A tryptophan on a short helix is the most distinctive residue of this site on the DUF1801 domain-containing protein from an Acidimicrobiia bacterium. Around it lie aromatic side chains on strands, and loops bearing charged residues. The binder is a helical miniprotein of 71 residues. Every structure and binding effect described here is computed, not measured.

Target sequence: MTNNELIAELFDEHDPHVAGLARQVRNLMRDILPGCEERVYRGWHGIGYVHPDLGYLGGIFPRSDVVKLGFEHGEKLHDLHGRLERPGTRVAYMNFYSASDIDQDLIESFLAQLGAI

Starting binder: MTLDEAARELHEEFPVSEETAREAAEMIFEVAKQNPTDLELATLVLDHFHGSDPPEDVYEFGKEIVRRILS

Folding the sequences together gives this model.
Amino acid sequence: MTNNELIAELFDEHDPHVAGLARQVRNLMRDILPGCEERVYRGWHGIGYVHPDLGYLGGIFPRSDVVKLGFEHGEKLHDLHGRLERPGTRVAYMNFYSASDIDQDLIESFLAQLGAI
Amino acid sequence: MTLDEAARELHEEFPVSEETAREAAEMIFEVAKQNPTDLELATLVLDHFHGSDPPEDVYEFGKEIVRRILS
């Protein structure tokens, strides 16, 4: 089974609305980070992006009614617009409940702050 | 399991950096000295990575990994 088939299967284990959002966020991340490896974390119901020089940057974690985009070193991020949930000491999450929540410019801003673009 | 082996296991199974995996492995071995329940230890590890309130099956996955590391 290809990596794309595994990711599709993983996303389709969720409600269709969430699966659709996860695919939209994934398409965006692939466009922003074309040099990164997409790695499946089945036990976490998500995928991660591994940068060839920086290592694991973060990932897409669909849940019951939200898609979470996690940033591994979220503690370093300046969040002027209050879009990051910070449940722990390191990882910070953008939460997408609908397509209108997917802010490409903000995602790019966070990735640029981490040196990934 | 050694510290190096545990860090590698965490880095392979968890969506974390190599640095974060090593920190988590150190935390697991240190806290294990206090004989916590499996749930207490898994909760500590998961909260370190992803904060409070992960899905229930992610907790069960985390407990299995912690048990393997400490076995």
């Amino acid at each position: 089974m290809t990596n794309n088939e595994l990711i599709a299967e993983l996303f389709d284990e969720h409600d269709p609305h969430v699966a659709g959002l996860a695919r939209q966020v994934r398409n965006l991340m692939r466009d922003i980070l074309p040099g990164c490896e997409e790695r499946v974390y089945r036990g976490w119901h998500g995928i991660g992006y591994v940068h060839p020089d920086l290592g694991y940057l973060g990932g897409i974690f669909p849940r019951s009614d939200v898609v979470k985009l996690g940033f591994e070193h979220g503690e370093k991020l300046h969040d002027l617009h209050g879009r990051l949930e910070r449940p722990g000491t390191r990882v910070a999450y953008m939460n997408f409940y609908s397509a209108s929540d997917i802010d490409q410019d903000l995602i790019e801003s966070f990735l640029a702050q981490l040196g990934a673009i | 399991m050694t510290l190096d082996e545990a860090a590698r296991e965490l880095h392979e199974e968890f969506p974390v950096s190599e640095e974060t995996a090593r920190e988590a492995a150190e935390m697991i071995f240190e806290v294990a000295k206090q004989n916590p329940t499996d749930l207490e230890l898994a909760t500590l590890v998961l909260d370190h990575f992803h904060g409070s309130d992960p899905p229930e099956d992610v907790y069960e996955f985390g407990k299995e990994i912690v048990r393997r590391i400490l076995s």

At the start, the binder's Phe14, Pro15, Leu46, His50, Val58 and Phe61 surround that tryptophan, the target's Trp44. Ser17 and Thr20 hydrogen-bond to the target's Glu72. Each variant mutates the binder and is compared with the reference, the best design so far, beginning with this one.

What does Pro54Leu do at a loop position with no steady hold on the target?

Prediction: Binding is far stronger, and this variant becomes the reference. Leu54 packs against the target's Trp44, and the binder's His48 gains contact with the target's Thr89. Leucine probably reaches an indole surface that proline cannot.

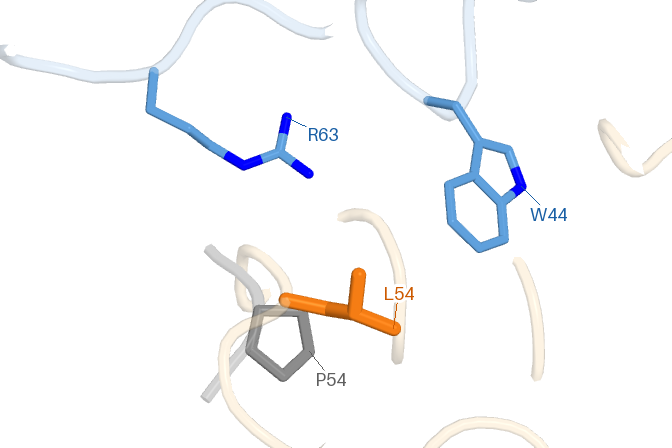
Pro54Leu near the target's Trp44 and Arg63, with the old side chain gray, the new one orange and target residues blue. Only one of the repeated predictions is pictured each time, with dashes for its possible hydrogen bonds; a bond that most other predictions lack is treated as absent in the text.

How does Phe14Ile/Val31Tyr/Phe61His fare? Both phenylalanines rest on the target's Trp44, the binder's Phe61 also meets the target's Gly43, and Val31 has no steady contact.

Prediction: The variant ranks higher, and all three mutations carry forward. Ile14 still touches Trp44, His61 keeps only Gly43, and Tyr31 stays off the target. The contacts do not explain the gain, and no single mutation can take the credit.

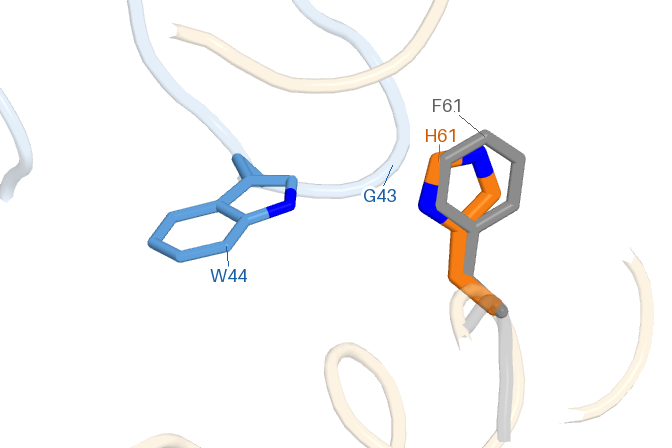
Phe61His beside the target's Gly43 and Trp44.

In the first helix, Glu12 has a backbone hydrogen bond with the target's Arg39. What follows from Glu12Asp?

Prediction: The ranking is about the same, so the reference stays. Asp12 loses the bond and just grazes the target's Tyr41, suggesting that the bond contributes little.

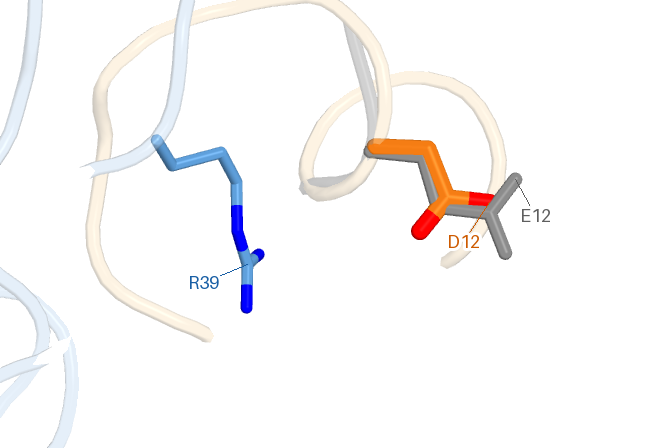
Glu12Asp with the target's Arg39.

What about Glu12Pro/Glu13Asp/Ser17Asp? Glu12 bonds to the target's Arg39, Glu13 brushes its Tyr41 and Trp44, and Ser17 hydrogen-bonds to its Glu72.

Prediction: This is a far poorer predicted binder. Pro12 loses contact and Asp13 only brushes Tyr41. Asp17 bonds to the target's His73 but sits close to the like-charged Glu72, while the binder's Pro15 loses its backbone bond to the target's Tyr56 and its packing on the target's Phe61. Charge repulsion and a proline in a helix are both plausible causes.

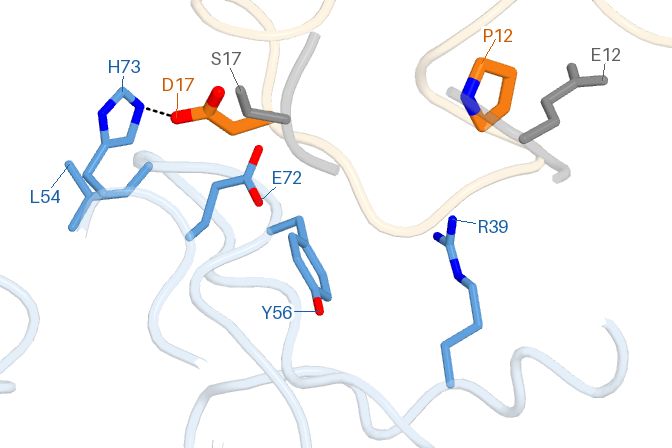
Ser17Asp and Glu12Pro with the target's Arg39, Leu54, Tyr56, Glu72 and His73.

The binder's Leu54 lies against the target's Trp44. What is the effect of Leu54Ala?

Prediction: Binding is weaker. Ala54 makes no steady contact, presumably because a methyl group falls short of the ring.

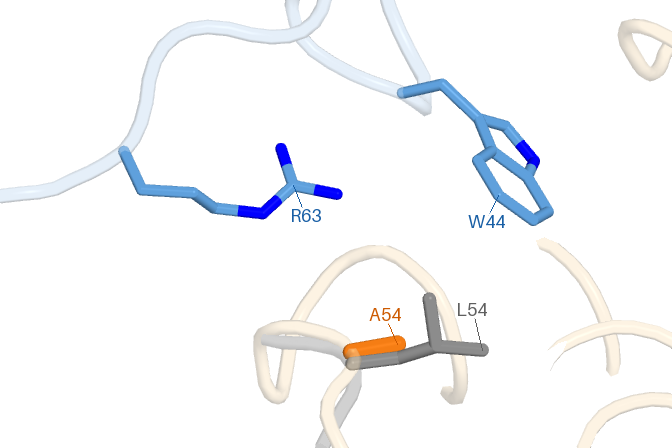
Leu54Ala near the target's Trp44 and Arg63.

How does Glu13Tyr compare, given that the glutamate only skims the target's Tyr41 and Trp44?

Prediction: The variant ranks about level and is not kept. Tyr13 skims the same residues, so this position seems peripheral.

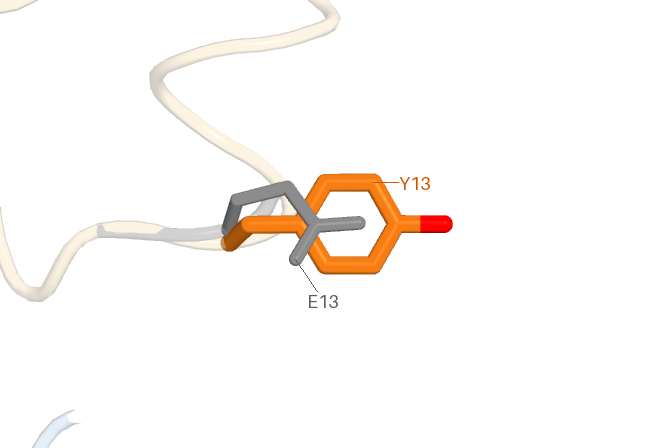
Glu13Tyr, with no target residue close enough to draw.

What happens when Leu54Val replaces the leucine that touches the target's Trp44?

Prediction: The variant ranks far lower. Val54 has no steady contact, so hydrophobicity without reach appears insufficient. Branching next to the backbone may also suit this loop poorly, which could explain a larger drop than with alanine.

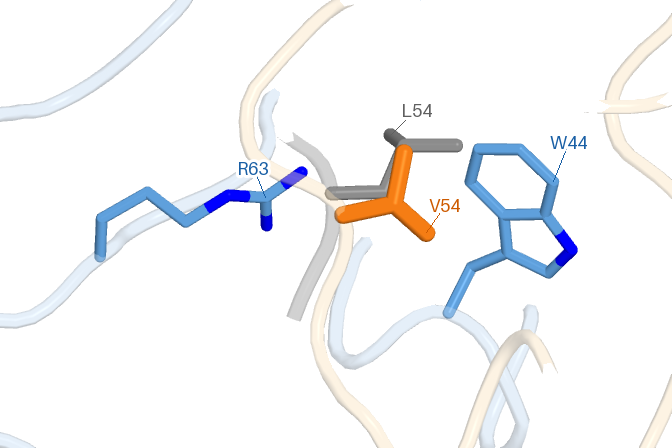
Leu54Val near the target's Trp44 and Arg63.

Ile14, in another loop, also leans on the target's Trp44. Where does Ile14Met land?

Prediction: Binding is essentially unchanged, and isoleucine stays. Met14 keeps the contact, suggesting some freedom in the shape of this nonpolar side chain.

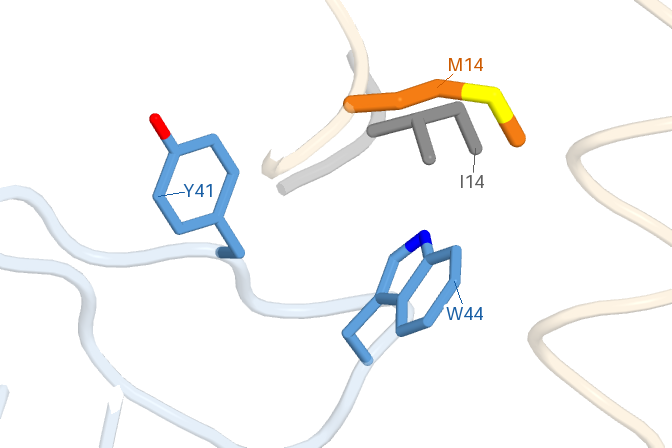
Ile14Met beside the target's Tyr41 and Trp44.

In the second helix, Glu23 forms a salt bridge with the target's Arg90. What does Glu23Gly bring?

Prediction: The mutation is expected to hurt. Gly23 makes no steady contact, although the binder's Glu19 now pairs with Arg90. That substitute may be less effective, or glycine may loosen the helix.

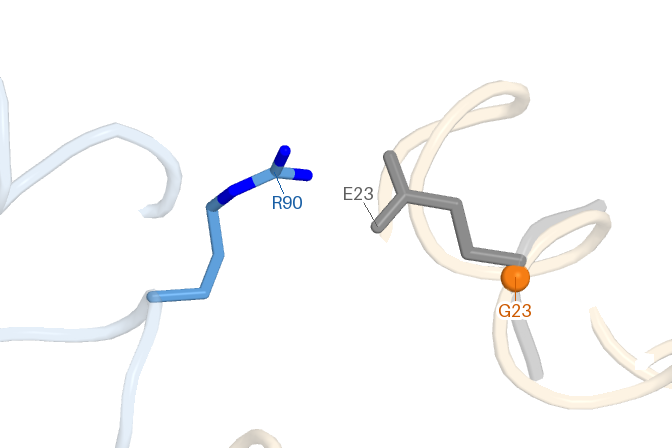
Glu23Gly with the target's Arg90.

In the reference, His50 of the third helix packs on the target's Trp44 and Val91. How does His50Phe rank?

Prediction: It ranks higher and becomes the reference. Phe50 has the same partners, and a nonpolar ring probably suits these greasy neighbours better than a polar imidazole.

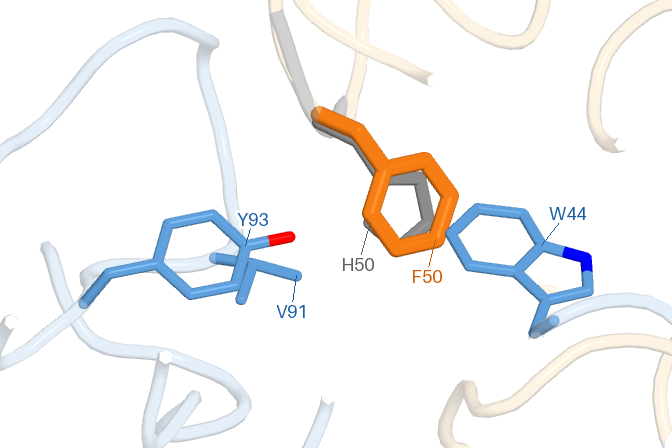
His50Phe among the target's Trp44, Val91 and Tyr93.

Gly51 lightly touches the target's loop at Pro87 and Gly88. What comes of Gly51Tyr?

Prediction: The result is a poorer predicted binder. Tyr51 packs on the target's Arg86 and makes a backbone hydrogen bond with it, but the binder's Phe49 loses its backbone pairing with the target's Arg90. The bulky ring may push the two chains out of alignment.

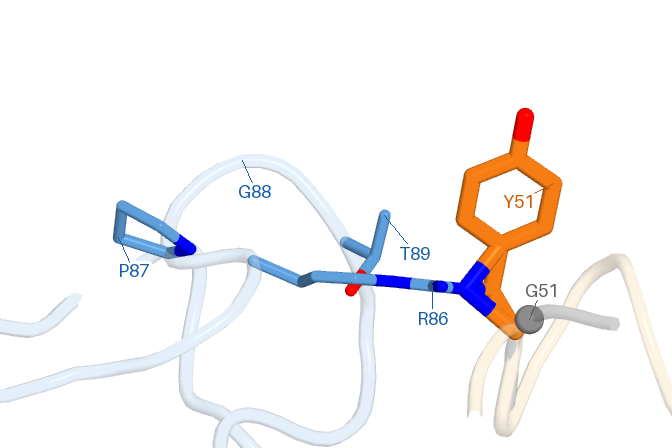
Gly51Tyr beside the target's Arg86, Pro87, Gly88 and Thr89.

Phe50Tyr adds a hydroxyl to the ring that contacts the target's Trp44 and Val91. What is its effect?

Prediction: Binding is far weaker. Tyr50 keeps both contacts, while the binder's Pro15 loses its backbone bond to the target's Tyr56. The hydroxyl finds no bonding partner on the target and may be costly to bury, consistent with phenylalanine also outranking histidine.

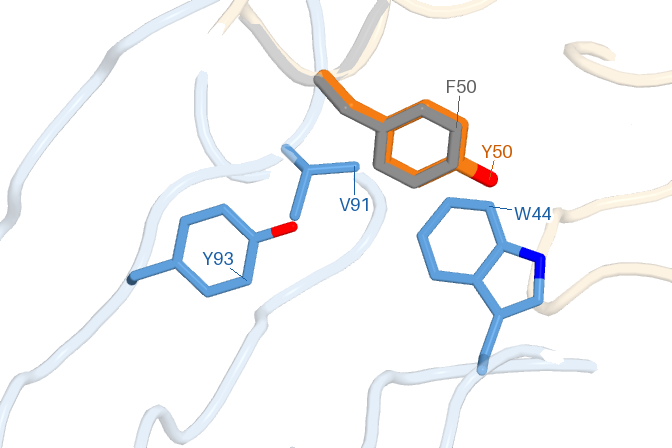
Phe50Tyr among the target's Trp44, Val91 and Tyr93.

The loop residue Val16 makes only glancing contact with the target's Tyr56 and Glu72. How does Val16Ser do?

Prediction: This mutation is expected to help, and it joins the reference. Ser16 touches the same residues just as lightly, so the contacts offer no explanation. The bond between the binder's Pro15 and the target's Tyr56 disappears here too, suggesting that it is dispensable.

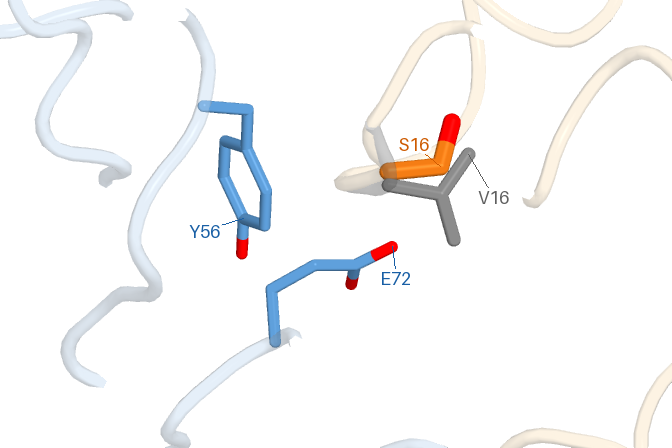
Val16Ser near the target's Tyr56 and Glu72.

Pro15 nestles among the target's Tyr41, Trp44, Tyr56 and Phe61. What does Pro15Asp do?

Prediction: The variant ranks far lower. Its placement on the target is too uncertain to read contacts from. A carboxylate is probably ill suited to this aromatic pocket, and the loop may also miss proline's rigidity.

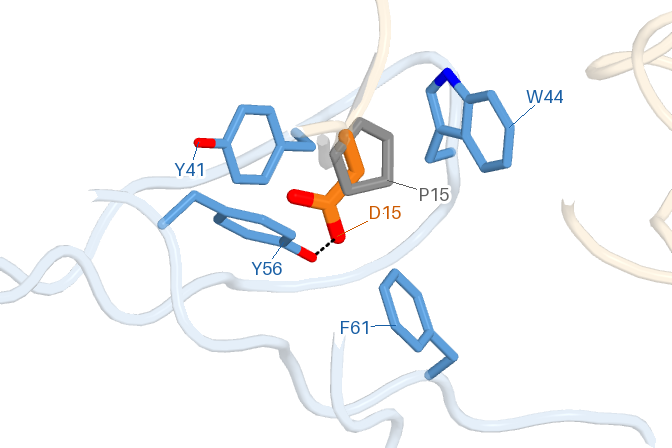
Pro15Asp with the target's Tyr41, Trp44, Tyr56 and Phe61.

How does Glu19Asn/Phe49Leu/Phe50Leu compare? Glu19 grazes the target's His73 and Arg90. Phe49 packs on that arginine and pairs backbone to backbone with it and the target's Val91, while Phe50 touches Val91 and the target's Trp44.

Prediction: Binding is far weaker. Asn19 loses contact, Leu49 loses the pairing, and Leu50 keeps Trp44 but trades Val91 for a backbone bond with the target's Tyr93. The binder's His48 loses backbone bonds with the target's Thr89, and its Thr20 lets go of Arg90. New Trp44 contacts from the binder's Glu13, His61 and Ile65 apparently cannot offset this, though no one mutation can be blamed.

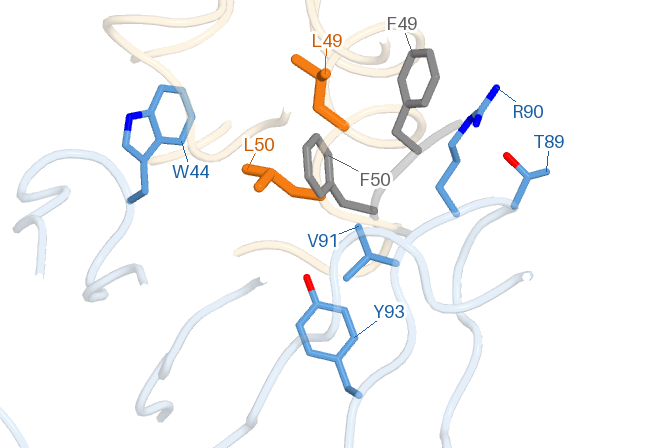
Phe50Leu and Phe49Leu with the target's Trp44, Thr89, Arg90, Val91 and Tyr93.

Leu54 and Val58 touch the target's Trp44, and Pro55 rests on its Arg63. What follows from Leu54Ile/Pro55Ala/Val58Ile?

Prediction: The combination ranks lower. Ile58 keeps its contact, but Ile54 hardly reaches Trp44 and Ala55 leaves Arg63. This fits a preference for leucine at position 54, although the other mutations may contribute.

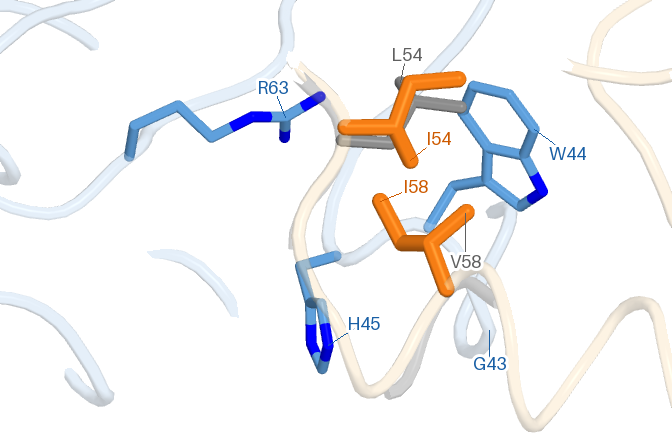
Val58Ile and Leu54Ile with the target's Gly43, Trp44, His45 and Arg63.

Thr20 hydrogen-bonds to both Glu72 and Arg90 of the target. How does Thr20Arg fare?

Prediction: It is expected to hurt. Arg20 gains a salt bridge with the target's Glu75 and a hydrogen bond to its His73, but only packs against the former partners and brings positive charge near Arg90. The binder's Phe49 also loses its backbone bond to Arg90. A small neutral hydroxyl seems better suited to sitting between opposite charges.

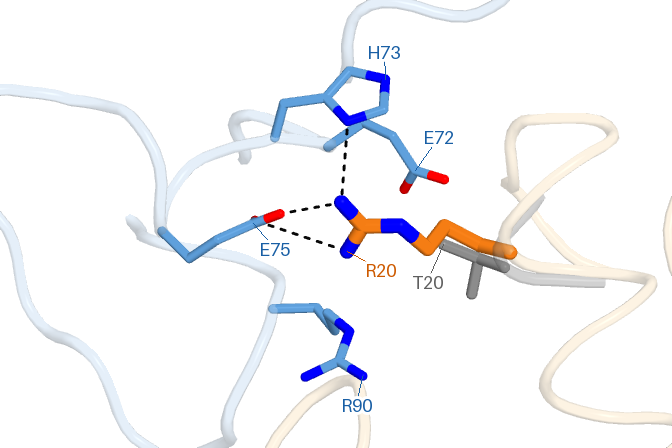
Thr20Arg with the target's Glu72, His73, Glu75 and Arg90.

The best design overall carries Phe14Ile/Val16Ser/Val31Tyr/His50Phe/Pro54Leu/Phe61His. It is a far better predicted binder than the start, and its interface is modelled with confidence.

Final binder: MTLDEAARELHEEIPSSEETAREAAEMIFEYAKQNPTDLELATLVLDHFFGSDLPEDVYEHGKEIVRRILS

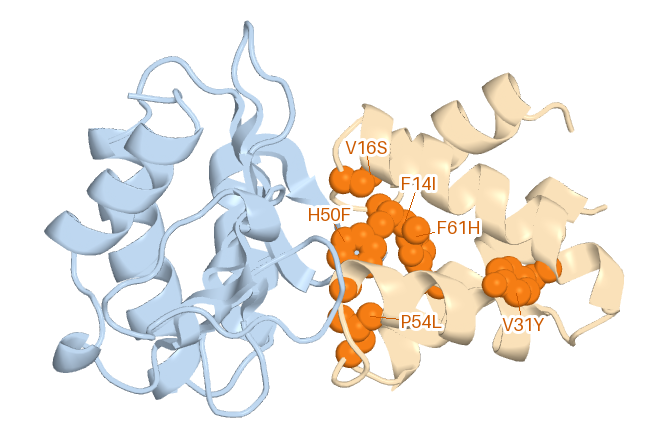
The final complex, with the target pale blue, the binder pale orange and side chains that differ from the start as orange spheres.

The predictions favor a nonpolar collar around the target's Trp44. On the binder, that means leucine at 54, phenylalanine at 50, isoleucine or methionine at 14, and proline at 15 in the aromatic pocket. Leu46 and Val58 complete the collar, and Pro55 and Asp57 meet the target's Arg63 and His45, though none of these four is tested alone.

Beside the collar, the predictions favor keeping the binder's His48 and Phe49 paired with the backbone of the target from Thr89 to Val91, with glycine at 51. They also favor small hydroxyl side chains at 17 and 20 facing the target's Glu72, serine at 16, and glutamate at 23 for the target's Arg90. They disfavor shorter side chains at 54, polar rings at 50, a charge at 15, bulk at 51, and like charges near Glu72 or Arg90, even when such mutations add contacts of their own.